Nanobody mutations against a DUF3263 domain-containing protein

Target, a DUF3263 domain-containing protein from Actinomycetes: MSQVMHETDRAGVLSERDAAILDFEKSWWTARVSKEQEIRDRFGLSSARYYQILNALIDRPEALEHDPLLVKRLRRLREQRHRDRSAHRLAR

Starting nanobody (VHH), numbered sequentially along the chain: QLQLVESGGGLVQAGGSMRLSCAASGSLADYIVGWHRQAPGKQRELVAAIRWAGTKYDDSVKGRFTISRDNTKNTVYLQMNSLKVEDTAVYYCARIDITFGEKVYWGQGTQVTVSS

The predicted pose of the binder on its target:
């Protein structure tokens, strides 16, 4: 029965946590407390670990199926940040 | 580098209206954009914010202020109606993105003075 968690995490269906992360990205900005505090409270994650998970999550087809508009916007934000970081290093 | 320039501030009588503009040198479409204000002797506080599908307002301005944007002009607006003396402050525009690491870009501010 231990493989149920493993199969759920991989089998083309978002885990409960991964779906909650996507939903949180859509709604977090209305909270009165900091995003970092909400991440710790809701998911038990450090910011660094959370962003690693999010970065991988938005590339998954199941994430796109869950909320296509959100995932496409997050992908654009990631790309814009990559361009900004590269331009900053070149410009100093 | 992103630049934000606020405009539209000035002197207005209580009960009057004013529209602030925040022009950006780059895209605002996918970001949270907020209007903040700082009254003399007080901390800077969020007044209104806009993202993709929604807006958020401080309770003190609900029903009187409206945030909106025109992505084709990279511009965000704050329409301020029924102005009160308590609304007197320097108003700042900010672009906020904390999804993949936070950098907040601030404008230099525009003064709004509401006289009785």
């Amino acid at each position: 029965m231990s493989q149920v968690m493993h199969e759920t995490d991989r089998a083309g269906v978002l885990s409960e946590r991964d779906a909650a992360i996507l939903d949180f990205e859509k709604s977090w900005w209305t909270a009165r407390v900091s995003k970092e505090q909400e991440i710790r409270d809701r998911f038990g994650l450090s910011s660094a670990r959370y962003y690693q998970i999010l970065n991988a999550l938005i590339d998954r087809p199941e994430a796109l199926e869950h909320d296509p508009l959100l995932v496409k916007r997050l992908r654009r934000l990631r790309e814009q940040r990559h361009r900004d970081r590269s331009a900053h290093r070149l410009a100093r | 580098q992103l630049q934000l320039v606020e405009s539209g501030g000035g002197l207005v009588q209580a009960g009057g209206s004013m529209r602030l503009s925040c022009a950006a040198s780059g895209s605002l479409a996918d970001y949270i954009v907020g209007w903040h204000r700082q009254a003399p002797g007080k901390q800077r506080e969020l007044v209104a914010a806009i993202r993709w599908a929604g807006t958020k307002y401080d309770d003190s301005v609900k029903g009187r202020f409206t945030i909106s944007r025109d992505n084709t002009k990279n511009t965000v607006y704050l329409q301020m109606n029924s102005l009160k003396v308590e609304d007197t402050a320097v108003y700042y525009c900010a672009r906020i993105d904390i999804t993949f690491g936070e950098k907040v870009y601030w404008g230099q501010g525009t003064q709004v003075t509401v006289s009785s």

All structures and outcomes described here are computed predictions, and none has been checked by experiment.

1. D30→G, in CDR1, makes no appreciable predicted difference against the reference (the best design so far, here the starting one), and is not kept. The aspartate forms a salt bridge with target R76 and rests against L77, whereas glycine only grazes L77. Binder K56 gains a hydrogen bond to the backbone of target A31, while binder R51 loses its bond to the backbone of target E25. The salt bridge seems either dispensable here or offset by these shifts.

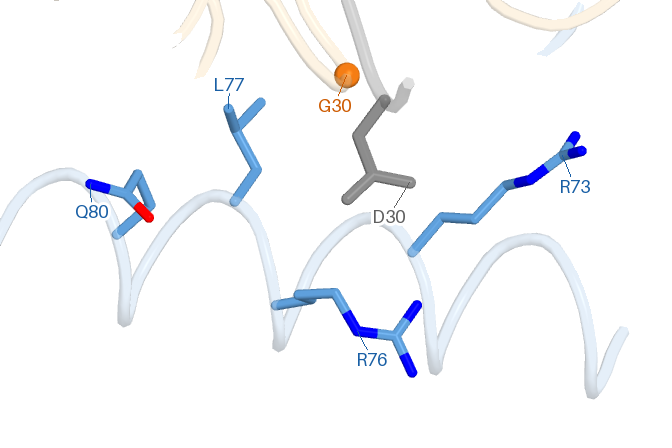
D30→G, with the old side chain in gray, the new residue in orange and target R73, R76, L77 and Q80 in blue. Dashes in these pictures mark polar contacts in a single prediction; the description keeps to bonds found in a majority of the models.

2. T99→L, in CDR3, gives a predicted loss and is dropped. Threonine lies against target L74. The mutant cannot be placed reliably on the target, so there are no new contacts to compare. One possibility is that the longer leucine needs more room than this site offers.

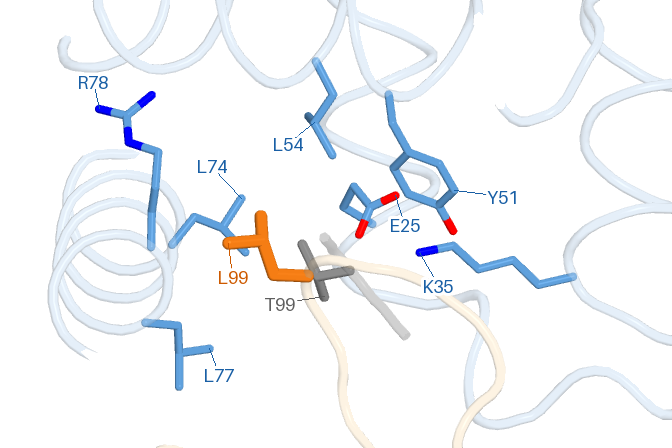
T99→L with target E25, K35, Y51, L54, L74, L77 and R78.

3. With A49→L, in CDR2, the modelled interaction gets weaker, so alanine stays. It makes only glancing contact with target W29. A larger hydrophobic group could in principle reach further toward that ring, but the mutant has no dependable binding geometry. Crowding is a plausible cause, though unconfirmed.

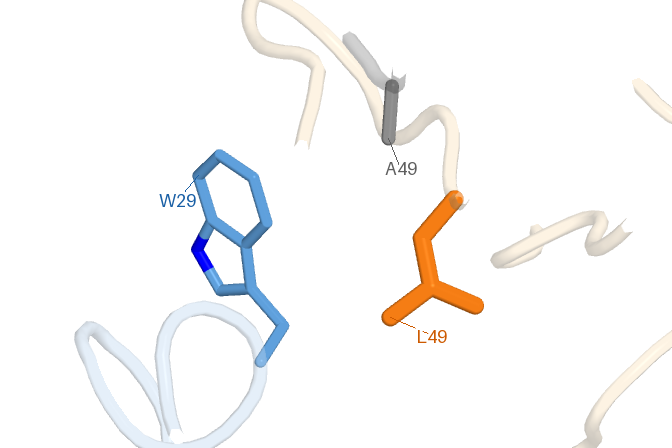
A49→L beside target W29.

4. R51→Q, in CDR2, leaves predicted binding about level, and the reference stands. Arginine lies against target W29 and hydrogen-bonds to the backbone of E25. Glutamine keeps the W29 contact and hydrogen-bonds to that residue instead, while the backbone of binder I98 loses its bond to target K35. The positive charge at binder position 51 appears unnecessary.

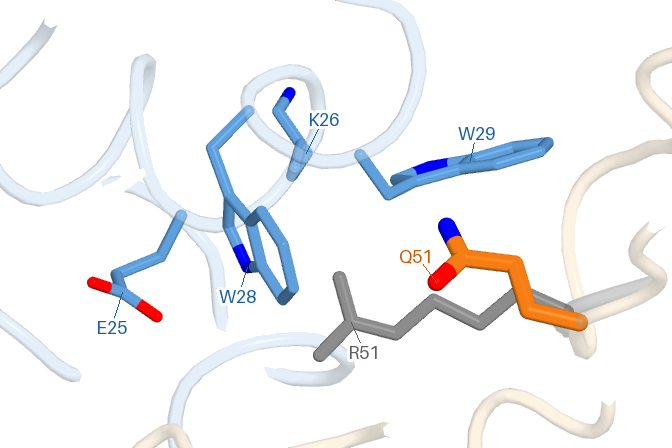
R51→Q with target E25, K26, W28 and W29.

5. The mutant A49→V + F100→M is expected to be a weaker binder and is discarded. In the reference, binder A49 brushes target W29, and F100 in CDR3 nestles among target L54, N55, I58, R78 and R81. No trustworthy placement emerges for the mutant. Trading a rigid ring for flexible methionine could be costly, as could extra bulk at position 49, and the effects cannot be separated.

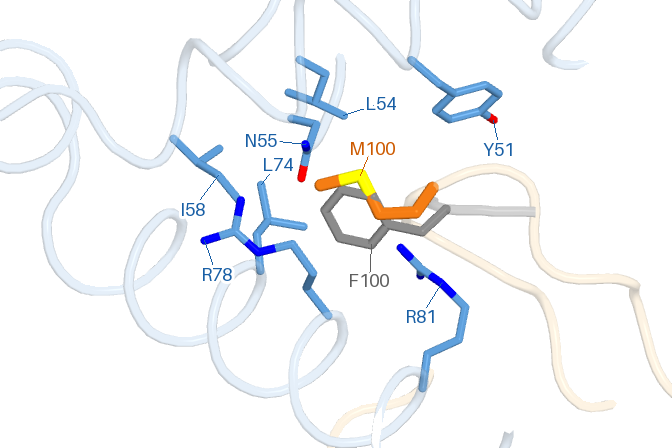
F100→M with target Y51, L54, N55, I58, L74, R78 and R81.

6. I98→Y, in CDR3, is predicted to be roughly neutral and is not adopted. Both side chains contact target W28, and both residues hydrogen-bond through their backbone to target K35 and Y51. Tyrosine also leans on K35, with no evident benefit. Main-chain bonds need no particular side chain, which may explain the tolerance.

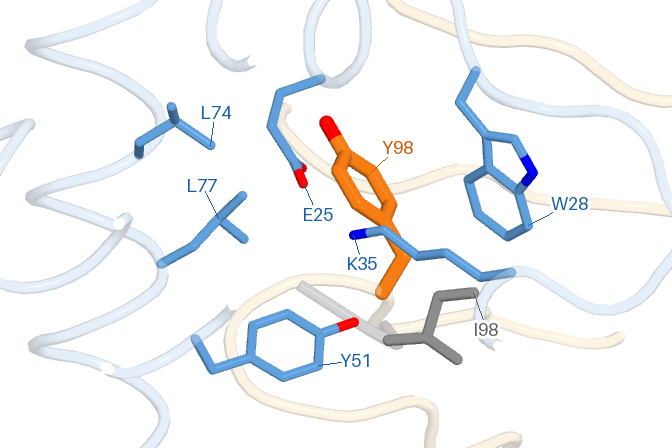
I98→Y with target E25, W28, K35, Y51, L74 and L77.

7. G54→I, in CDR2, brings a predicted gain and becomes the reference. Glycine scarcely reaches target W29, whereas isoleucine packs against it. Covering the broad indole ring with a hydrophobic side chain is a likely source of the gain. The surroundings adjust too: binder D58 forms a salt bridge with target R32, binder K56 leaves target W29, and binder R51 gives up its hydrogen bond to the backbone of target E25.

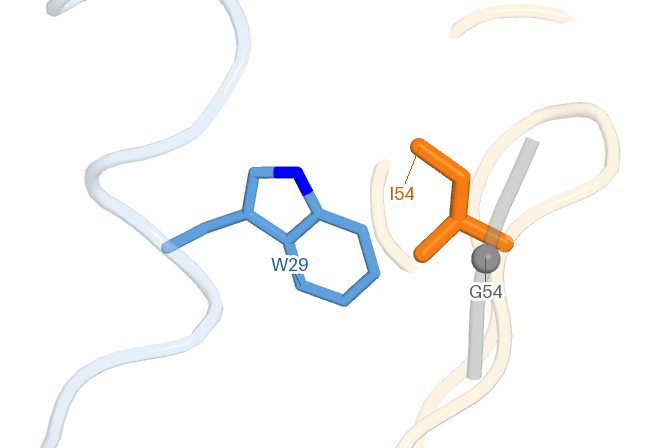
G54→I beside target W29.

8. I32→L + R51→G weakens the modelled interaction, and neither mutation is kept. In CDR1, leucine touches target W28 and W29, where the reference's isoleucine touches only W29. Glycine at 51 loses arginine's hold on W29. New contacts include a salt bridge from binder D97 to target R73, but binder D58 loses its bridge to target R32, and binder F100 no longer packs against target R81. These losses may outweigh the additions, though neither mutation can be singled out.

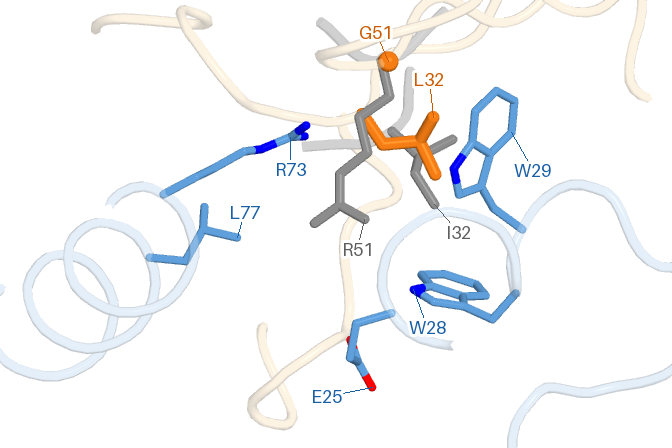
I32→L + R51→G with target E25, W28, W29, R73 and L77.

9. S27→Q + D30→Y, both in CDR1, produces a predicted loss and is set aside. Glutamine settles against target Q80, which serine hardly reaches, and binder Y31 gains a hydrogen bond to target D84. Tyrosine at 30 contacts target R76 and L77 but cannot form the salt bridge. Since D30→G loses that bridge without a clear penalty, the missing charge alone is an incomplete explanation, and added bulk at either position may contribute.

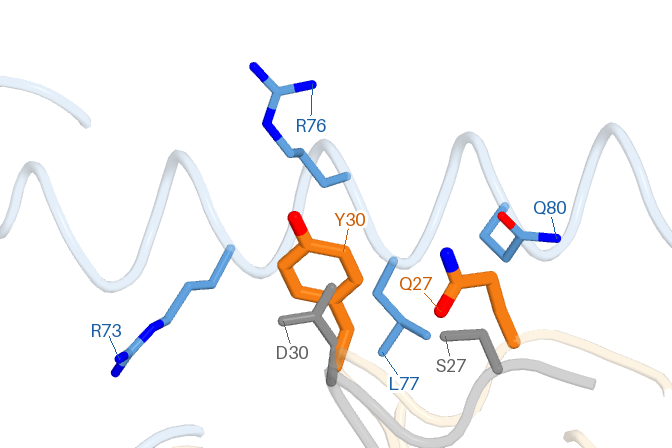
S27→Q + D30→Y with target R73, R76, L77 and Q80.

10. K56→I + I98→T is expected to make a stronger binder, and both mutations join I54 in the reference. Lysine at 56, in CDR2, touches only target T30, while isoleucine spans W29, T30 and R32. Threonine at 98 preserves the contact with target W28 and the backbone bond to K35. Binder framework residue L46 now meets target R32 and binder D30 adds a salt bridge to target R73, although binder Y31 leaves target Q80. Better hydrophobic cover around W29 is a reasonable explanation, but neither mutation is tried alone.

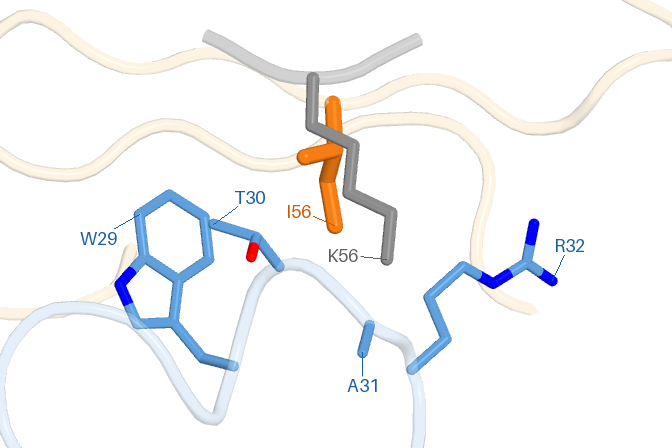
K56→I with target W29, T30, A31 and R32.

11. I32→Y causes a large predicted loss and is rejected. Isoleucine sits against both target W28 and W29, but tyrosine retains only W29. Binder Y31 regains target Q80, which does not make up the difference. A compact aliphatic side chain probably fits beside the adjacent tryptophans better than a long ring with a polar tip.

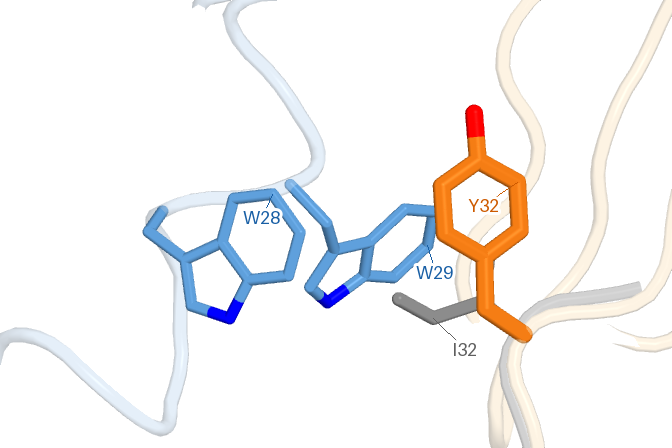
I32→Y beside target W28 and W29.

12. After G101→A, in CDR3, the modelled interaction is essentially unchanged, and glycine stays. Glycine skims target Y51 and alanine skims R81, so neither engages much. Contact with target L77 passes from binder F100 to T99, and binder E102 comes near the similarly charged target E36. This peripheral position seems to accept a methyl group without profiting from it.

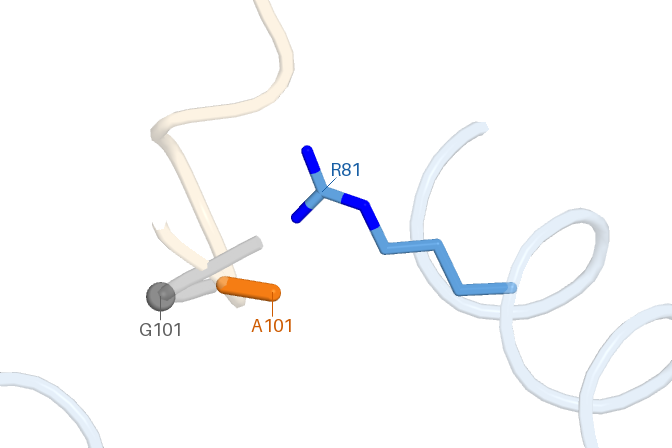
G101→A beside target R81.

13. A29→K + A53→G yields a predicted gain, and both mutations are carried into the reference. Neither alanine has a lasting contact with the target, nor does the new glycine in CDR2. The lysine, in CDR1, sits near target R76, a pairing of positive charges that would normally be unfavorable. The contacts do not explain this result or show which mutation is responsible.

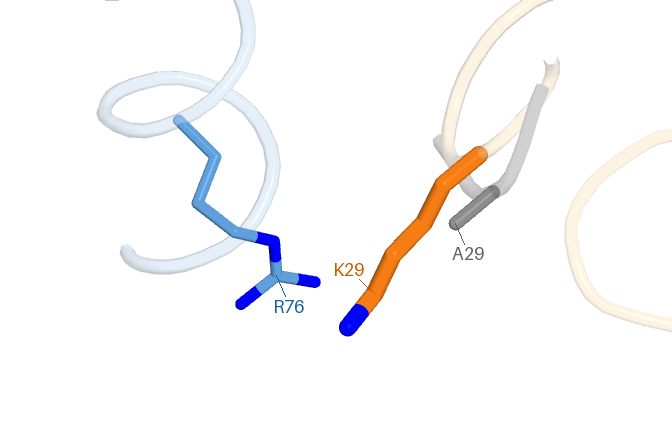
A29→K beside target R76.

14. With D30→Q + W52→D, the nanobody is expected to be a weaker binder, so the reference holds. Glutamine stays against target R73 and L77 and adds a backbone bond to R73, but exchanges the R76 salt bridge for a hydrogen bond. In CDR2, tryptophan covers target L70 and R73, whereas aspartate makes no persistent contact. Binder R51 bonds to the backbone of target K26 but moves against the like-charged R73, and binder T98 loses its backbone bond to target K35. Removing the large aromatic surface may be the main cost, though it is not isolated.

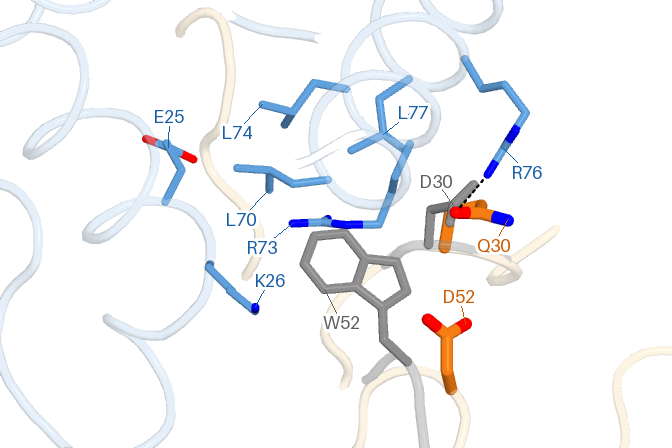
D30→Q + W52→D with target E25, K26, L70, R73, L74, R76 and L77.

15. R51→H + F100→N makes the modelled interaction much weaker and is discarded. Histidine keeps arginine's contact with target W29. Phenylalanine fits against target L54, N55, L77, R78 and R81, with a backbone hydrogen bond to R81, while asparagine merely brushes Y51. Binder D30 also stops packing against target R73. The contacts point toward position 100, where a small polar amide is a poor match for leucines and the aliphatic stems of arginines, but histidine may share the cost.

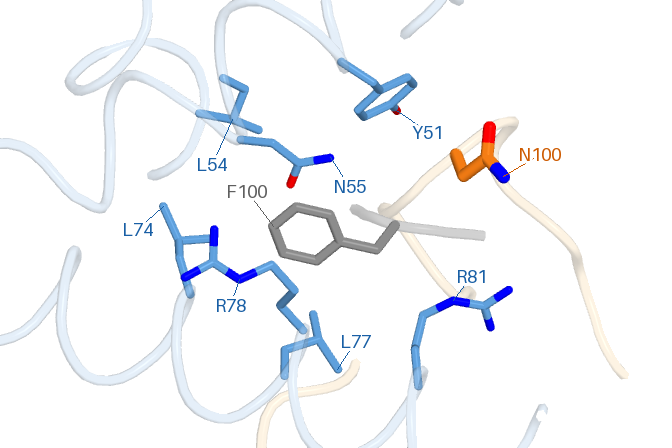
F100→N with target Y51, L54, N55, L74, L77, R78 and R81.

16. I50→Y + F100→L results in a predicted loss and is not retained. Position 50, in CDR2, only grazes target W29 with either side chain. Leucine at 100 keeps target R78 and R81, including the backbone bond, but loses L54, N55 and L77. Binder D30 again loses its packing against target R73. Hydrophobicity without a ring's size and shape may be insufficient here, although the tyrosine could also be at fault.

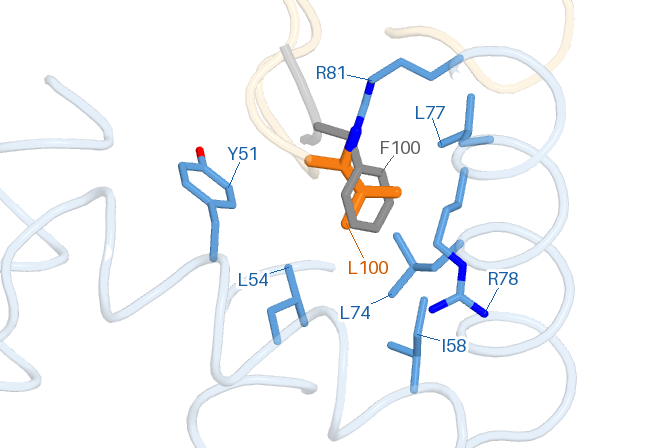
F100→L with target Y51, L54, I58, L74, L77, R78 and R81.

17. F100→W is predicted to bind about as well as the reference, which keeps phenylalanine. Tryptophan preserves the contacts with target L54, L77, R78 and R81 and the backbone bond to R81. It gives up target N55 and reaches Y51 and I58. The pocket appears to accept either aromatic ring, with no clear reward for the larger one.

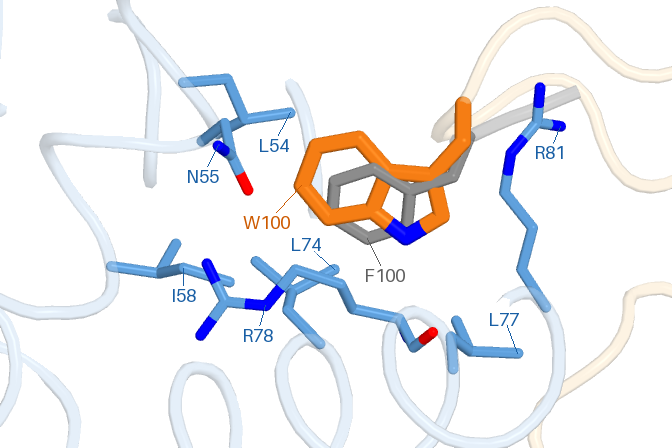
F100→W with target L54, N55, I58, L74, L77, R78 and R81.

The best design overall is mutant 13, which carries A29→K + A53→G + G54→I + K56→I + I98→T. It shows a large predicted gain over the start, with moderate confidence in its modelled interface.

Final sequence: QLQLVESGGGLVQAGGSMRLSCAASGSLKDYIVGWHRQAPGKQRELVAAIRWGITIYDDSVKGRFTISRDNTKNTVYLQMNSLKVEDTAVYYCARIDTTFGEKVYWGQGTQVTVSS

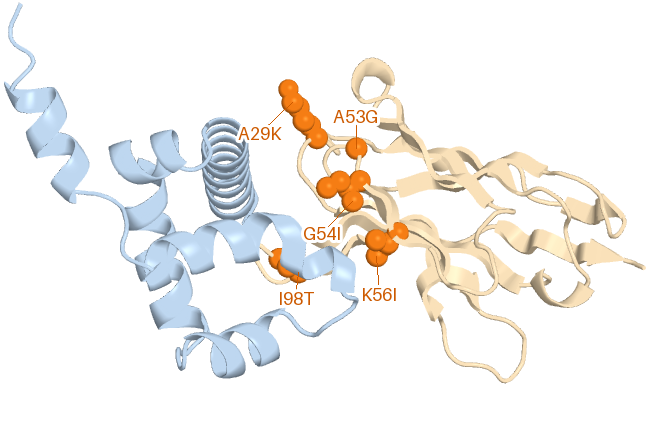
The final complex, with the target in pale blue, the binder in pale orange and the side chains that differ from the start as orange spheres.

Against this target, the predictions favor hydrophobic cover over W28, W29 and T30, supplied by isoleucines at binder positions 32, 54 and 56. Beside them, position 51 can be arginine or glutamine, and binder L46 and D58 meet target R32 through packing and a salt bridge. They also favor an aromatic ring at binder position 100, either phenylalanine or tryptophan, among target L54, L77, R78 and R81. Binder W52 appears worth keeping against target L70 and R73. Binder position 98 hydrogen-bonds through its backbone and tolerates varied side chains. Aspartate at 30 complements target R76, though it seems dispensable in the starting design, and binder K29 and G53 help as a pair for no visible reason.

The predictions argue against tyrosine at binder position 32 and leucine at 49 or 99. Less certainly, because these occur only in double mutants, they disfavor non-aromatic residues at 100, glycine at 51, aspartate at 52 and larger neutral side chains at 30.